# Fitting a helical minibinder to an oxidoreductase domain

The surface this binder covers is a patch of largely hydrophobic β-strands, bordered by helices and loops that carry charged side chains and exposed backbone. It belongs to a Gfo/Idh/MocA-like oxidoreductase N-terminal domain-containing protein from the Terrabacteria group.

Target sequence: MGHRDSWDDSREVRWGILGAGHISHRFASSLKKVDGARLVAAAGRTPAHVEEFCRAFSIDAAHGHASVDDNGDAAYDALIADPDIDAIYLALPHGMHTRWACRALCAGKAVLCEKPAVLSEEEALSIASTSRERGVLFMEAMKNRFCPMRTRVKDLLASGELGRRRVSFRLSA

The 64-residue starting binder: DEDDEDEEEYKRLGPEGKREFRRMRIETIRQFEEFDEENPGKKGKWKSIARVLLKAFLYAFLAN

Co-folded model of the target and the binder:
């Protein structure tokens, strides 16, 4: 029933974090500077890491979720079920992206997934169809400073996109 | 208004940062527009989320 049909542009976007690691810390630091956004919840495997993350970003301890014995599953489910969340930053290990992205989308939560979002076409189709069927936004984080330029050059060469992009850039990446 | 604030912060980026941010902005808008074409009834919420994301990335670039 937590429907959001009456959205008002003045409303804060309330964010939850899946995965309290280093990349999430960088996202959270940037998000804290954005007017119209608020970090409200975080989930991870390690209680101490989640507690410290919540303290660092002023997240209420009641909205910090950790679960050791199930590789974080109960914590992730608790965050996804949190009615105070509009959007989720998904920074779990790559093999976990599809499962948790789809569960979040099914719960009506927008998902921003850390790149690479998926490891196969089947996973990409699963997420895309879930997003479409539920009418819930899914976005892949575009650029990060850690994307290997070497891999990108190989992708451009293989795809035939050289006519639209400069070829000679990073040789040592 | 919001564009004005973004423009001020954008101007503080170095040349490489400006280039990377423009690429990211274009792709973020492309992803949003693809979604919006199939989901016209909830544009305001999803637009707010995409806008927040773009500003968060801008601040991430400024921090470097």
């Amino acid at each position: 029933m937590g429907h959001r049909d009456s959205w008002d542009d003045s409303r804060e976007v309330r964010w939850g974090i899946l995965g309290a690691g280093h990349i999430s810390h960088r996202f959270a630091s940037s998000l804290k500077k954005v007017d119209g956004a608020r970090l409200v919840a975080a989930a991870g495997r390690t209680p101490a890491h989640v507690e410290e993350f919540c303290r660092a970003f002023s997240i209420d301890a009641a909205h910090g979720h950790a679960s050791v014995d199930d590789n974080g599953d109960a914590a992730y489910d608790a965050l996804i079920a949190d009615p105070d969340i509009d959007a989720i930053y998904l920074a779990l290990p790559h093999g976990m992206h599809t499962r948790w992205a789809c569960r979040a989308l099914c719960a009506g939560k927008a998902v921003l997934c850390e790149k690479p979002a998926v490891l196969s076409e089947e996973e990409a189709l699963s997420i895309a169809s879930t997003s479409r069927e539920r009418g819930v936004l899914f976005m892949e984080a575009m650029k990060n400073r850690f994307c290997p330029m070497r891999t990108r050059v190989k992708d451009l060469l293989a795809s035939g996109e050289l006519g639209r992009r400069r070829v000679s850039f990073r040789l040592s990446a | 208004d919001e564009d004005d604030e973004d423009e001020e912060e954008y101007k503080r980026l170095g040349p490489e940062g400006k280039r990377e941010f423009r690429r990211m902005r274009i792709e973020t808008i492309r992803q949003f527009e693809e979604f919006d074409e199939e989901n016209p009834g909830k544009k305001g919420k999803w637009k707010s989320i995409a806008r927040v994301l773009l500003k968060a990335f801008l601040y991430a670039f400024l921090a470097n």

Every structure and outcome here comes from a computer model, and none has been tested in the lab. Each mutant is compared with the template, the best design so far. Mutated residues always belong to the binder, and the partners they touch belong to the target.

## The edges of the patch

The first mutant has tyrosine in place of Asn39, methionine in place of Lys45 and lysine in place of Arg51. Lys45 lies against target Arg4 and Trp7 and forms a salt bridge with Asp86, while the other two only graze the target. The combination is predicted to be very harmful, and the binder cannot be placed reliably. No contacts are available to show which mutation is responsible.

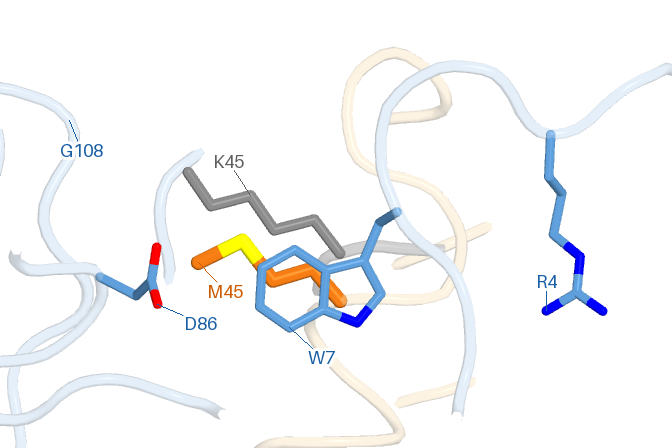
Methionine in place of Lys45 near target Arg4, Trp7 and Asp86, with the old side chain gray, the new one orange and target residues blue. Only one of the repeated predictions is pictured each time, with dashes for its possible hydrogen bonds; the text counts only contacts that most of the models share.

Next come asparagine in place of Glu5, aspartate in place of Glu27 and serine in place of Glu38. These glutamates respectively sit near the like-charged target Asp35, brush Met142 and rest on Arg132. The mutant is predicted to be harmless, and the template stays. The Arg132 contact goes, and binder Glu2 moves near Asp35, perhaps trading one repulsion for another.

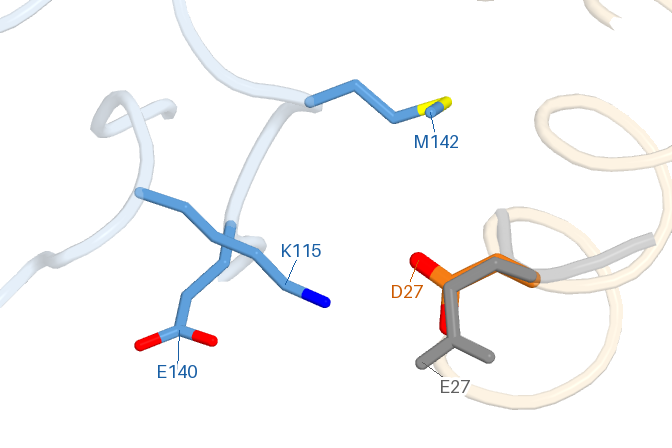
Aspartate in place of Glu27, beside target Lys115, Glu140 and Met142.

## Along the third helix

Glutamine goes in place of Ala50, tryptophan in place of Phe57 and leucine in place of Ala60. Ala50 grazes target Met139, Phe57 covers Ala141, and Ala60 makes a backbone hydrogen bond to Ser30. The result is computed to be unfavorable. The tryptophan reaches target Met139 and the leucine Phe27, but the binder shifts and its Gln31 loses both Met139 and a hydrogen bond to the Glu140 backbone. The added bulk may be more than this face can accommodate.

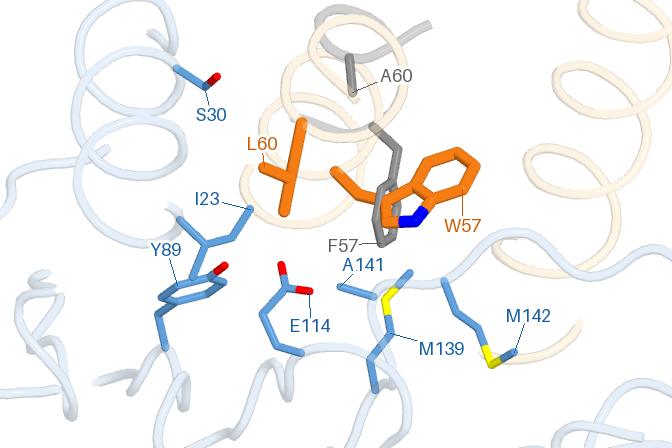
Leucine in place of Ala60 and tryptophan in place of Phe57, with target Ser30, Met139 and Ala141.

Tryptophan in place of Tyr59 changes a ring that lies across target Ser30, Lys33 and Val34. It is predicted to be neutral and is not kept. A new hydrogen bond to the Lys33 backbone may offset the lost contact with Val34.

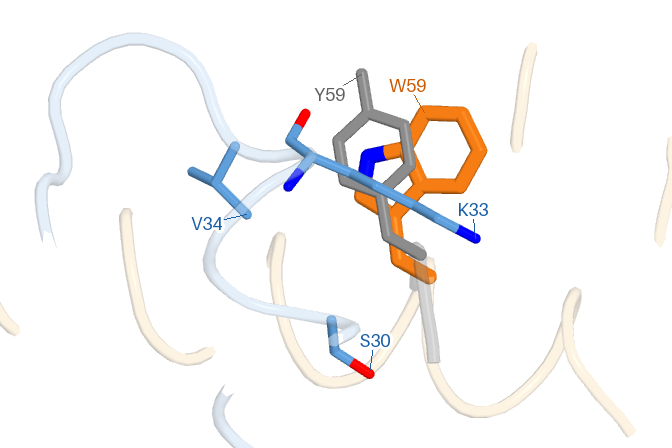
Tryptophan in place of Tyr59, beside target Ser30, Lys33 and Val34.

Tyrosine in place of Trp46 alters the residue covering target Ala110, Val136 and Leu137. This is predicted to strengthen binding, and the mutant becomes the template. Tyrosine retains Ala110 and Leu137. As the binder shifts, its Lys42 gains a hydrogen bond to the target's Gly135 backbone, while its Lys45 gives up the salt bridge to Asp86. The smaller ring may let the neighboring loop settle closer.

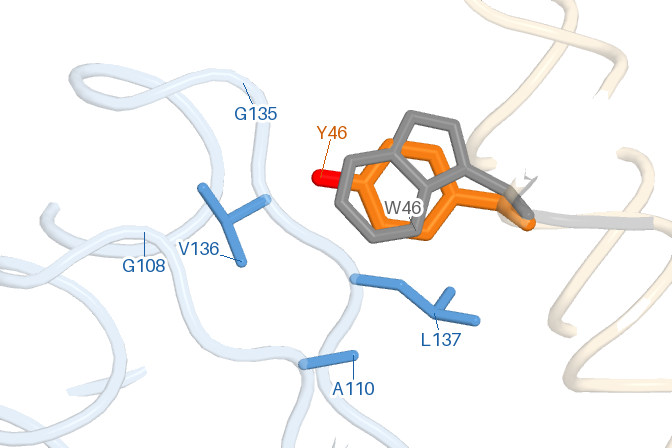
Tyrosine in place of Trp46 near target Ala110, Val136 and Leu137, with the old binder laid onto the new pose.

Another mutant has glutamate in place of both Leu53 and Lys55, and phenylalanine in place of Tyr59. Leu53 touches target Leu112, Lys55 touches Val34, and Tyr59 spans Ser30, Lys33 and Val34. The set is computed to be strongly unfavorable, leaving no dependable binding arrangement. Burying a charge beside Leu112 is a plausible cause, though it is not tested alone.

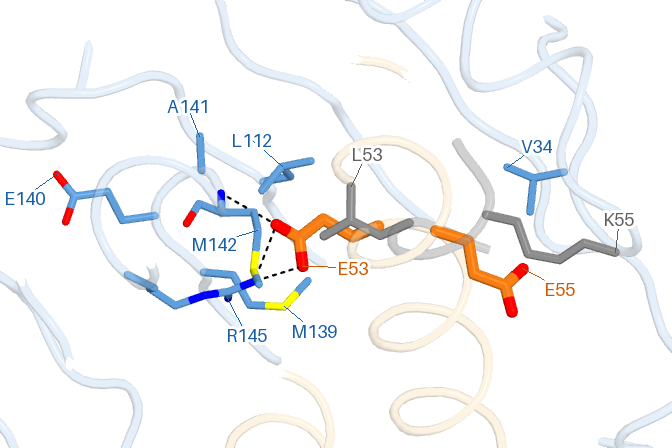
Glutamate in place of Leu53 and Lys55, with target Val34, Leu112 and Met139.

Asparagine goes in place of both Glu2 and Ile49, with valine in place of Ala60. Glu2 has no lasting partner, Ile49 nestles against target Val13 and Trp15, and Ala60 bonds to Ser30. These mutations are predicted to weaken binding greatly, and again the binder's position is uncertain. A polar amide probably suits the greasy surroundings of position 49 poorly.

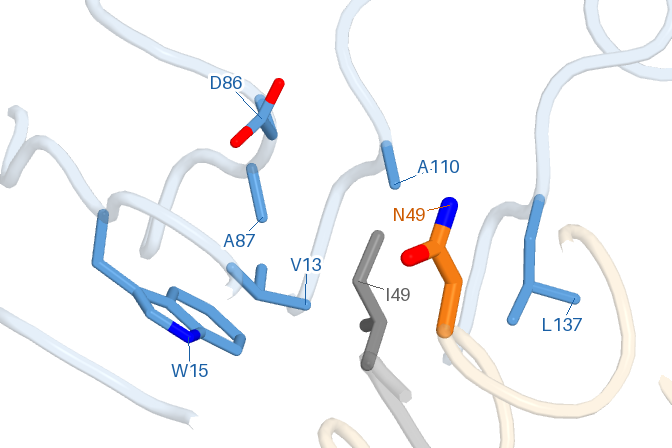
Asparagine in place of Ile49, among target Val13, Trp15 and Ala87.

Arginine in place of Gly44 adds a side chain where the binder skims target Asp5, Trp7 and Asp9. It is predicted to be harmful. Arginine leans on Trp7 without pairing with either aspartate, and the binder moves. The new contact may not repay the cost of making room.

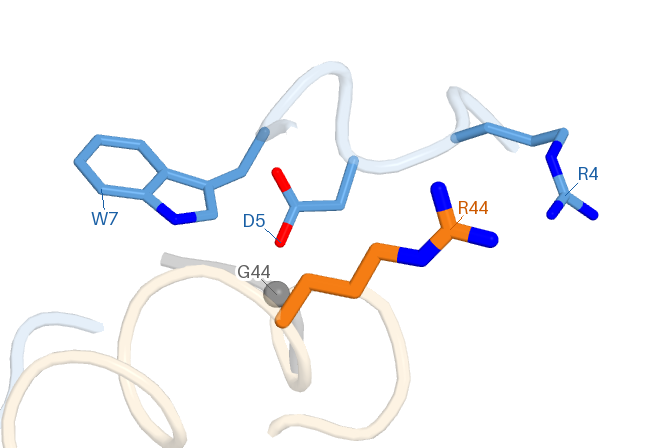
Arginine in place of Gly44, near target Arg4, Asp5 and Trp7.

## Around the target's Ser30 and Asp35

Isoleucine in place of Glu5 removes a negative charge close to target Asp35. The mutation is predicted to be harmless and is not carried forward. Like asparagine before it, isoleucine finds no regular partner, suggesting that this repulsion matters little.

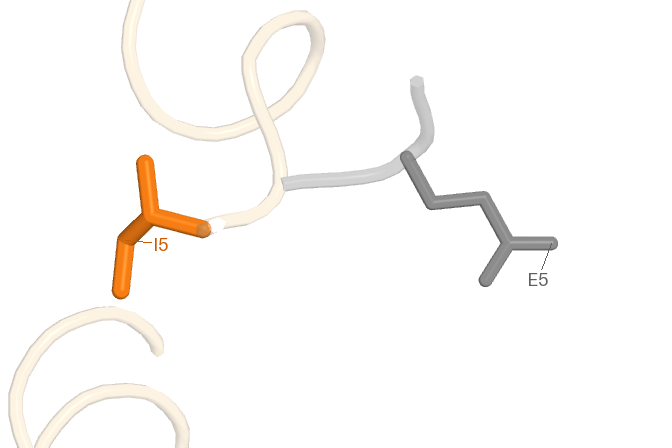
Isoleucine in place of Glu5, with the old binder laid onto the new pose and no target residue close enough to draw.

Next are valine in place of Leu53, glutamine in place of Tyr59 and serine in place of Ala60. Leu53 meets target Leu112, Tyr59 covers Ser30, Lys33 and Val34, and Ala60 bonds to Ser30. The trio is computed to be favorable and becomes the template. Valine touches target Trp15 as well as Leu112, glutamine keeps Ser30 and Lys33, and serine preserves the backbone bond. A shorter hydrophobic side chain may seat the helix better, but the credit belongs to the set.

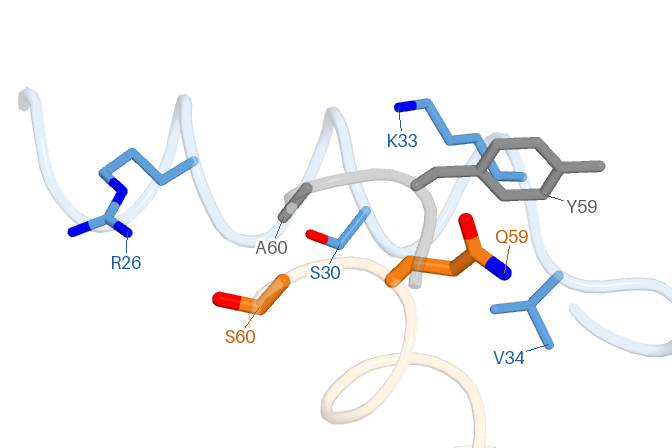
Glutamine in place of Tyr59 and serine in place of Ala60, beside target Arg26, Ser30 and Lys33.

## The target loop at Lys143

On the second helix, glutamate goes in place of Arg23, which has no consistent contact, and serine in place of Glu27, which rests on target Met142. The pair is predicted to be helpful and joins the template. Both new residues touch target Lys143. Binder Glu23 makes a backbone-to-backbone hydrogen bond with Asn144, and Ser27 bonds to the Met142 backbone. Removing a positive charge near a lysine and shortening a side chain may together let this target loop approach.

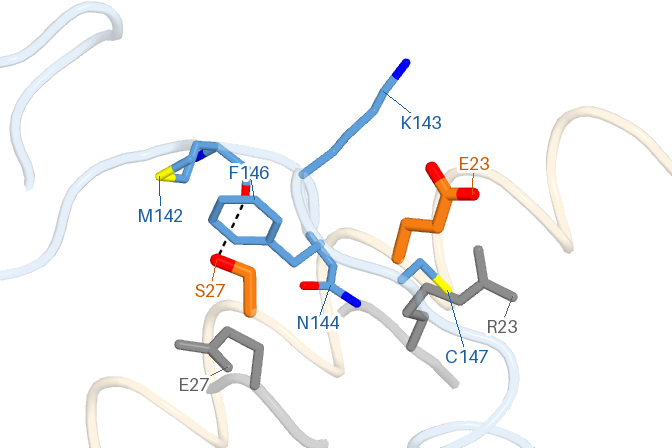
Serine in place of Glu27 and glutamate in place of Arg23, along target Met142, Lys143 and Asn144.

## The hydrophobic floor and its borders

Phenylalanine in place of Asn39 comes with asparagine in place of Val52. Asn39 brushes target Arg132 and Gly135, while Val52 sits among Val13, Trp15, Val34 and Ala37. The mutant is predicted to weaken binding sharply. The binder adopts a different pose, with phenylalanine against Arg132 and Gly135 and asparagine hydrogen-bonded to Trp15 and the backbone of Asp35 and Gly36. Those bonds may not compensate for stripping water from an amide and losing hydrophobic packing.

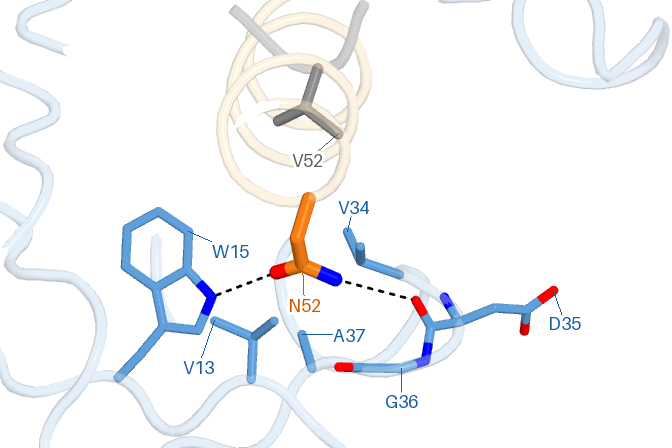
Asparagine in place of Val52 near target Trp15, Asp35 and Gly36, with the old binder laid onto the new pose.

Alanine in place of Ser48 removes a hydroxyl from a residue that hydrogen-bonds to target Trp7. It is predicted to be harmless, and the template keeps serine. Alanine still lies against the ring, so the bond appears dispensable.

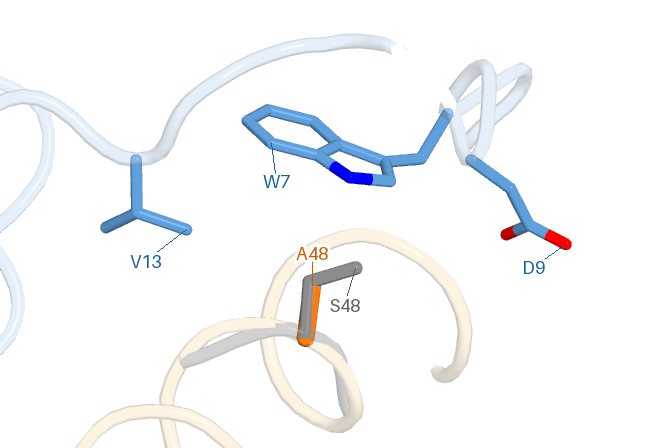
Alanine in place of Ser48, beside target Trp7, Asp9 and Val13.

Tyrosine in place of Met24 changes a residue resting on target Met142 and Lys143. Predicted binding hardly changes, and methionine stays. Tyrosine holds the same partners. Elsewhere, new contacts with target Leu171 and Ser172 may balance binder Phe57's loss of Leu112.

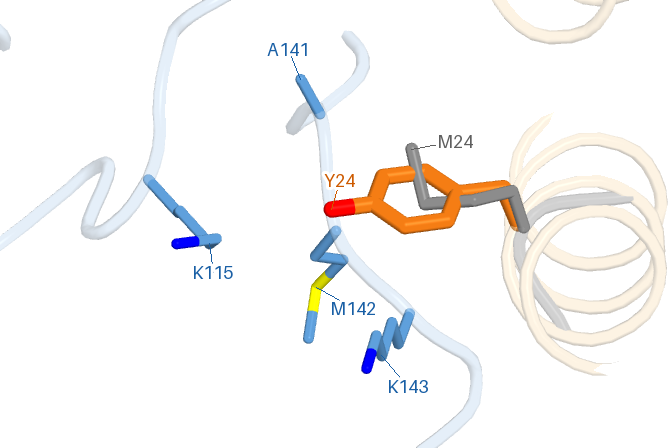
Tyrosine in place of Met24 near target Met142 and Lys143, with the old binder laid onto the new pose.

One mutant combines phenylalanine in place of Asn39, alanine in place of Ser48 and asparagine in place of Val52. The old residues respectively graze target Arg132 and Gly135, bond to Trp7 and fill the hollow by Trp15. This is computed to be highly unfavorable. Asparagine makes the same polar bonds as before, while binder Lys42 loses its bonds to the target's Arg134 and Gly135 backbone. Since the alanine alone is neutral, suspicion falls on the other two mutations.

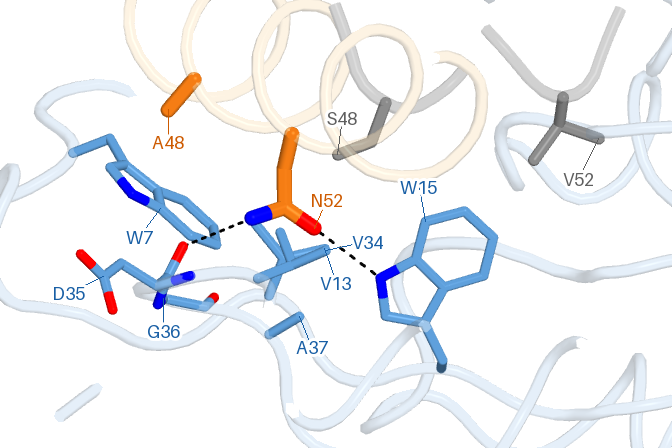
Asparagine in place of Val52 and alanine in place of Ser48 near target Trp7 and Trp15, with the old binder laid onto the new pose.

## Around the target's Leu137 and Met139

Methionine goes in place of Phe32, and valine in place of both Tyr46 and Lys55. In this template, Phe32 touches target Leu171, Tyr46 covers Ala110, Val136 and Leu137, and Lys55 meets Val34 and Phe169. The combination is predicted to be very harmful. Positions 32 and 46 now only skim the target, and position 55 keeps just Val34. The replacements probably lack the size to fill these spaces.

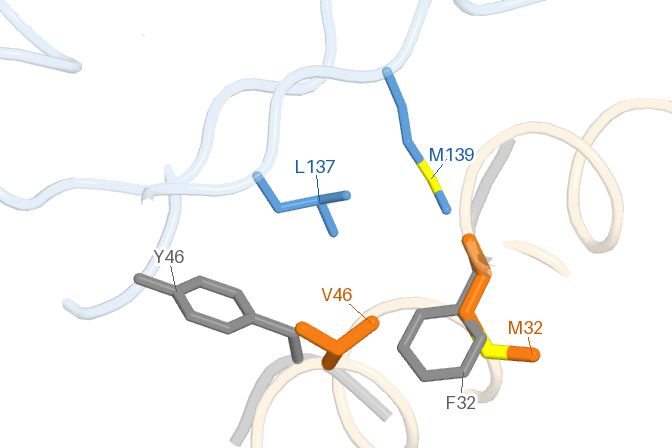
Valine in place of Tyr46 and methionine in place of Phe32 near target Leu137 and Met139, with the old binder laid onto the new pose.

Isoleucine in place of Thr28 accompanies methionine in place of Ile49 and threonine in place of Gln59. Thr28 grazes target Met139, Ile49 contacts Val13, Trp15, Ala87 and Ala110, and Gln59 meets Ser30 and Lys33. The mutant is computed to be unfavorable. Isoleucine presses on Met139 and threonine keeps its partners, but methionine trades Val13 for Leu137. Binder Ser48 also loses Trp7 and Val52 loses Val13, suggesting that the longer side chain displaces the helix.

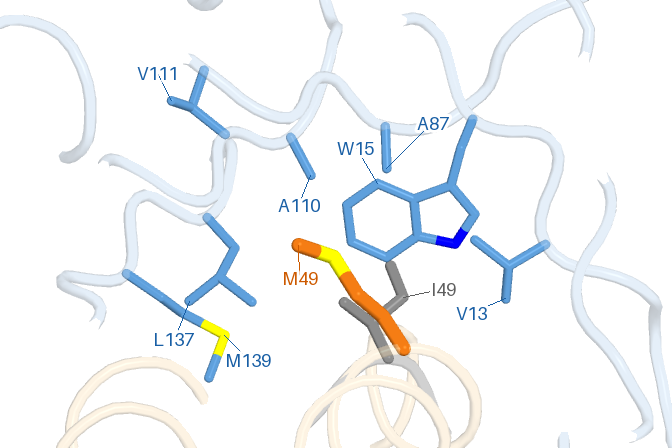
Methionine in place of Ile49, among target Val13, Trp15, Ala87 and Leu137.

Aspartate goes in place of Glu7, lysine in place of Tyr10 and leucine in place of Gln31. Glu7 brushes target Arg166 and Val167, Tyr10 rests on Val167, and Gln31 touches Met139 while bonding to the Glu140 backbone. The set is predicted to weaken binding severely. Positions 7 and 10 disengage, and leucine, whose side chain cannot hydrogen-bond, moves to target Leu137. Either loss could contribute.

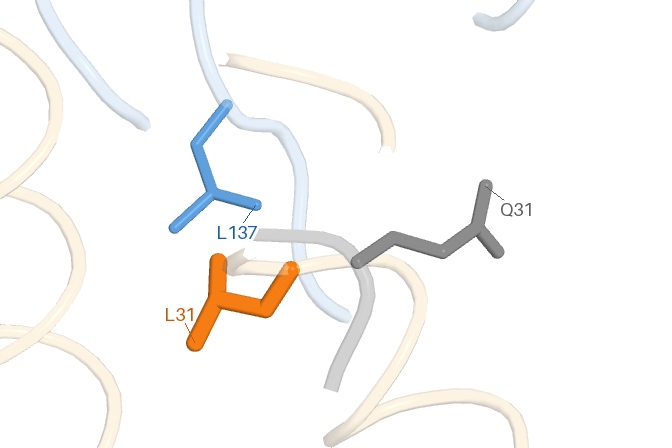
Leucine in place of Gln31 near target Leu137, with the old binder laid onto the new pose.

## The whole interface

The best design carries Glu23, Ser27, Tyr46, Val53, Gln59 and Ser60, and is predicted to bind far better than the starting binder.

Its sequence: DEDDEDEEEYKRLGPEGKREFREMRISTIRQFEEFDEENPGKKGKYKSIARVVLKAFLQSFLAN

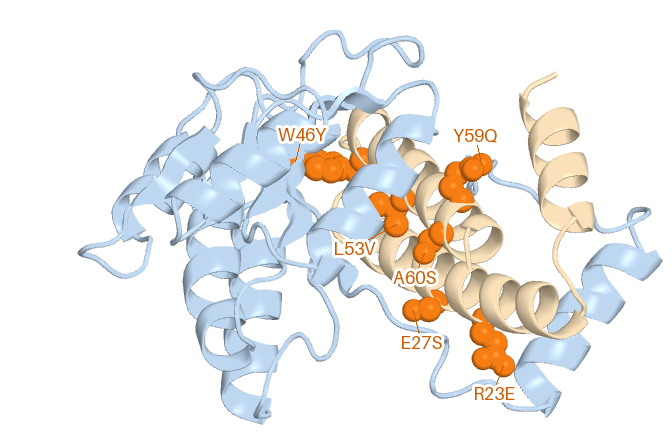
The final complex, with the target pale blue, the binder pale orange and side chains that differ from the start as orange spheres.

The predictions favor compact hydrophobic side chains at binder positions 49, 52 and 53, over target Val13, Trp15 and Leu112. At position 46 they prefer tyrosine to tryptophan, the only gain traced to a single mutation. Beside this core they favor polar residues that meet the target backbone from Glu140 to Asn144: glutamine at 31, serine at 27 and glutamate at 23. Glutamine at 59 and serine at 60 suit the edge by target Ser30, while binder positions 5, 24 and 48 tolerate the substitutions tried.

The predictions disfavor arginine at 44. With less certainty, because the mutations come in groups, they also argue against polar or charged side chains in the core, aromatics at 39, extra bulk at 50, 57 and 60, and giving up the rings at 10, 32 and 46.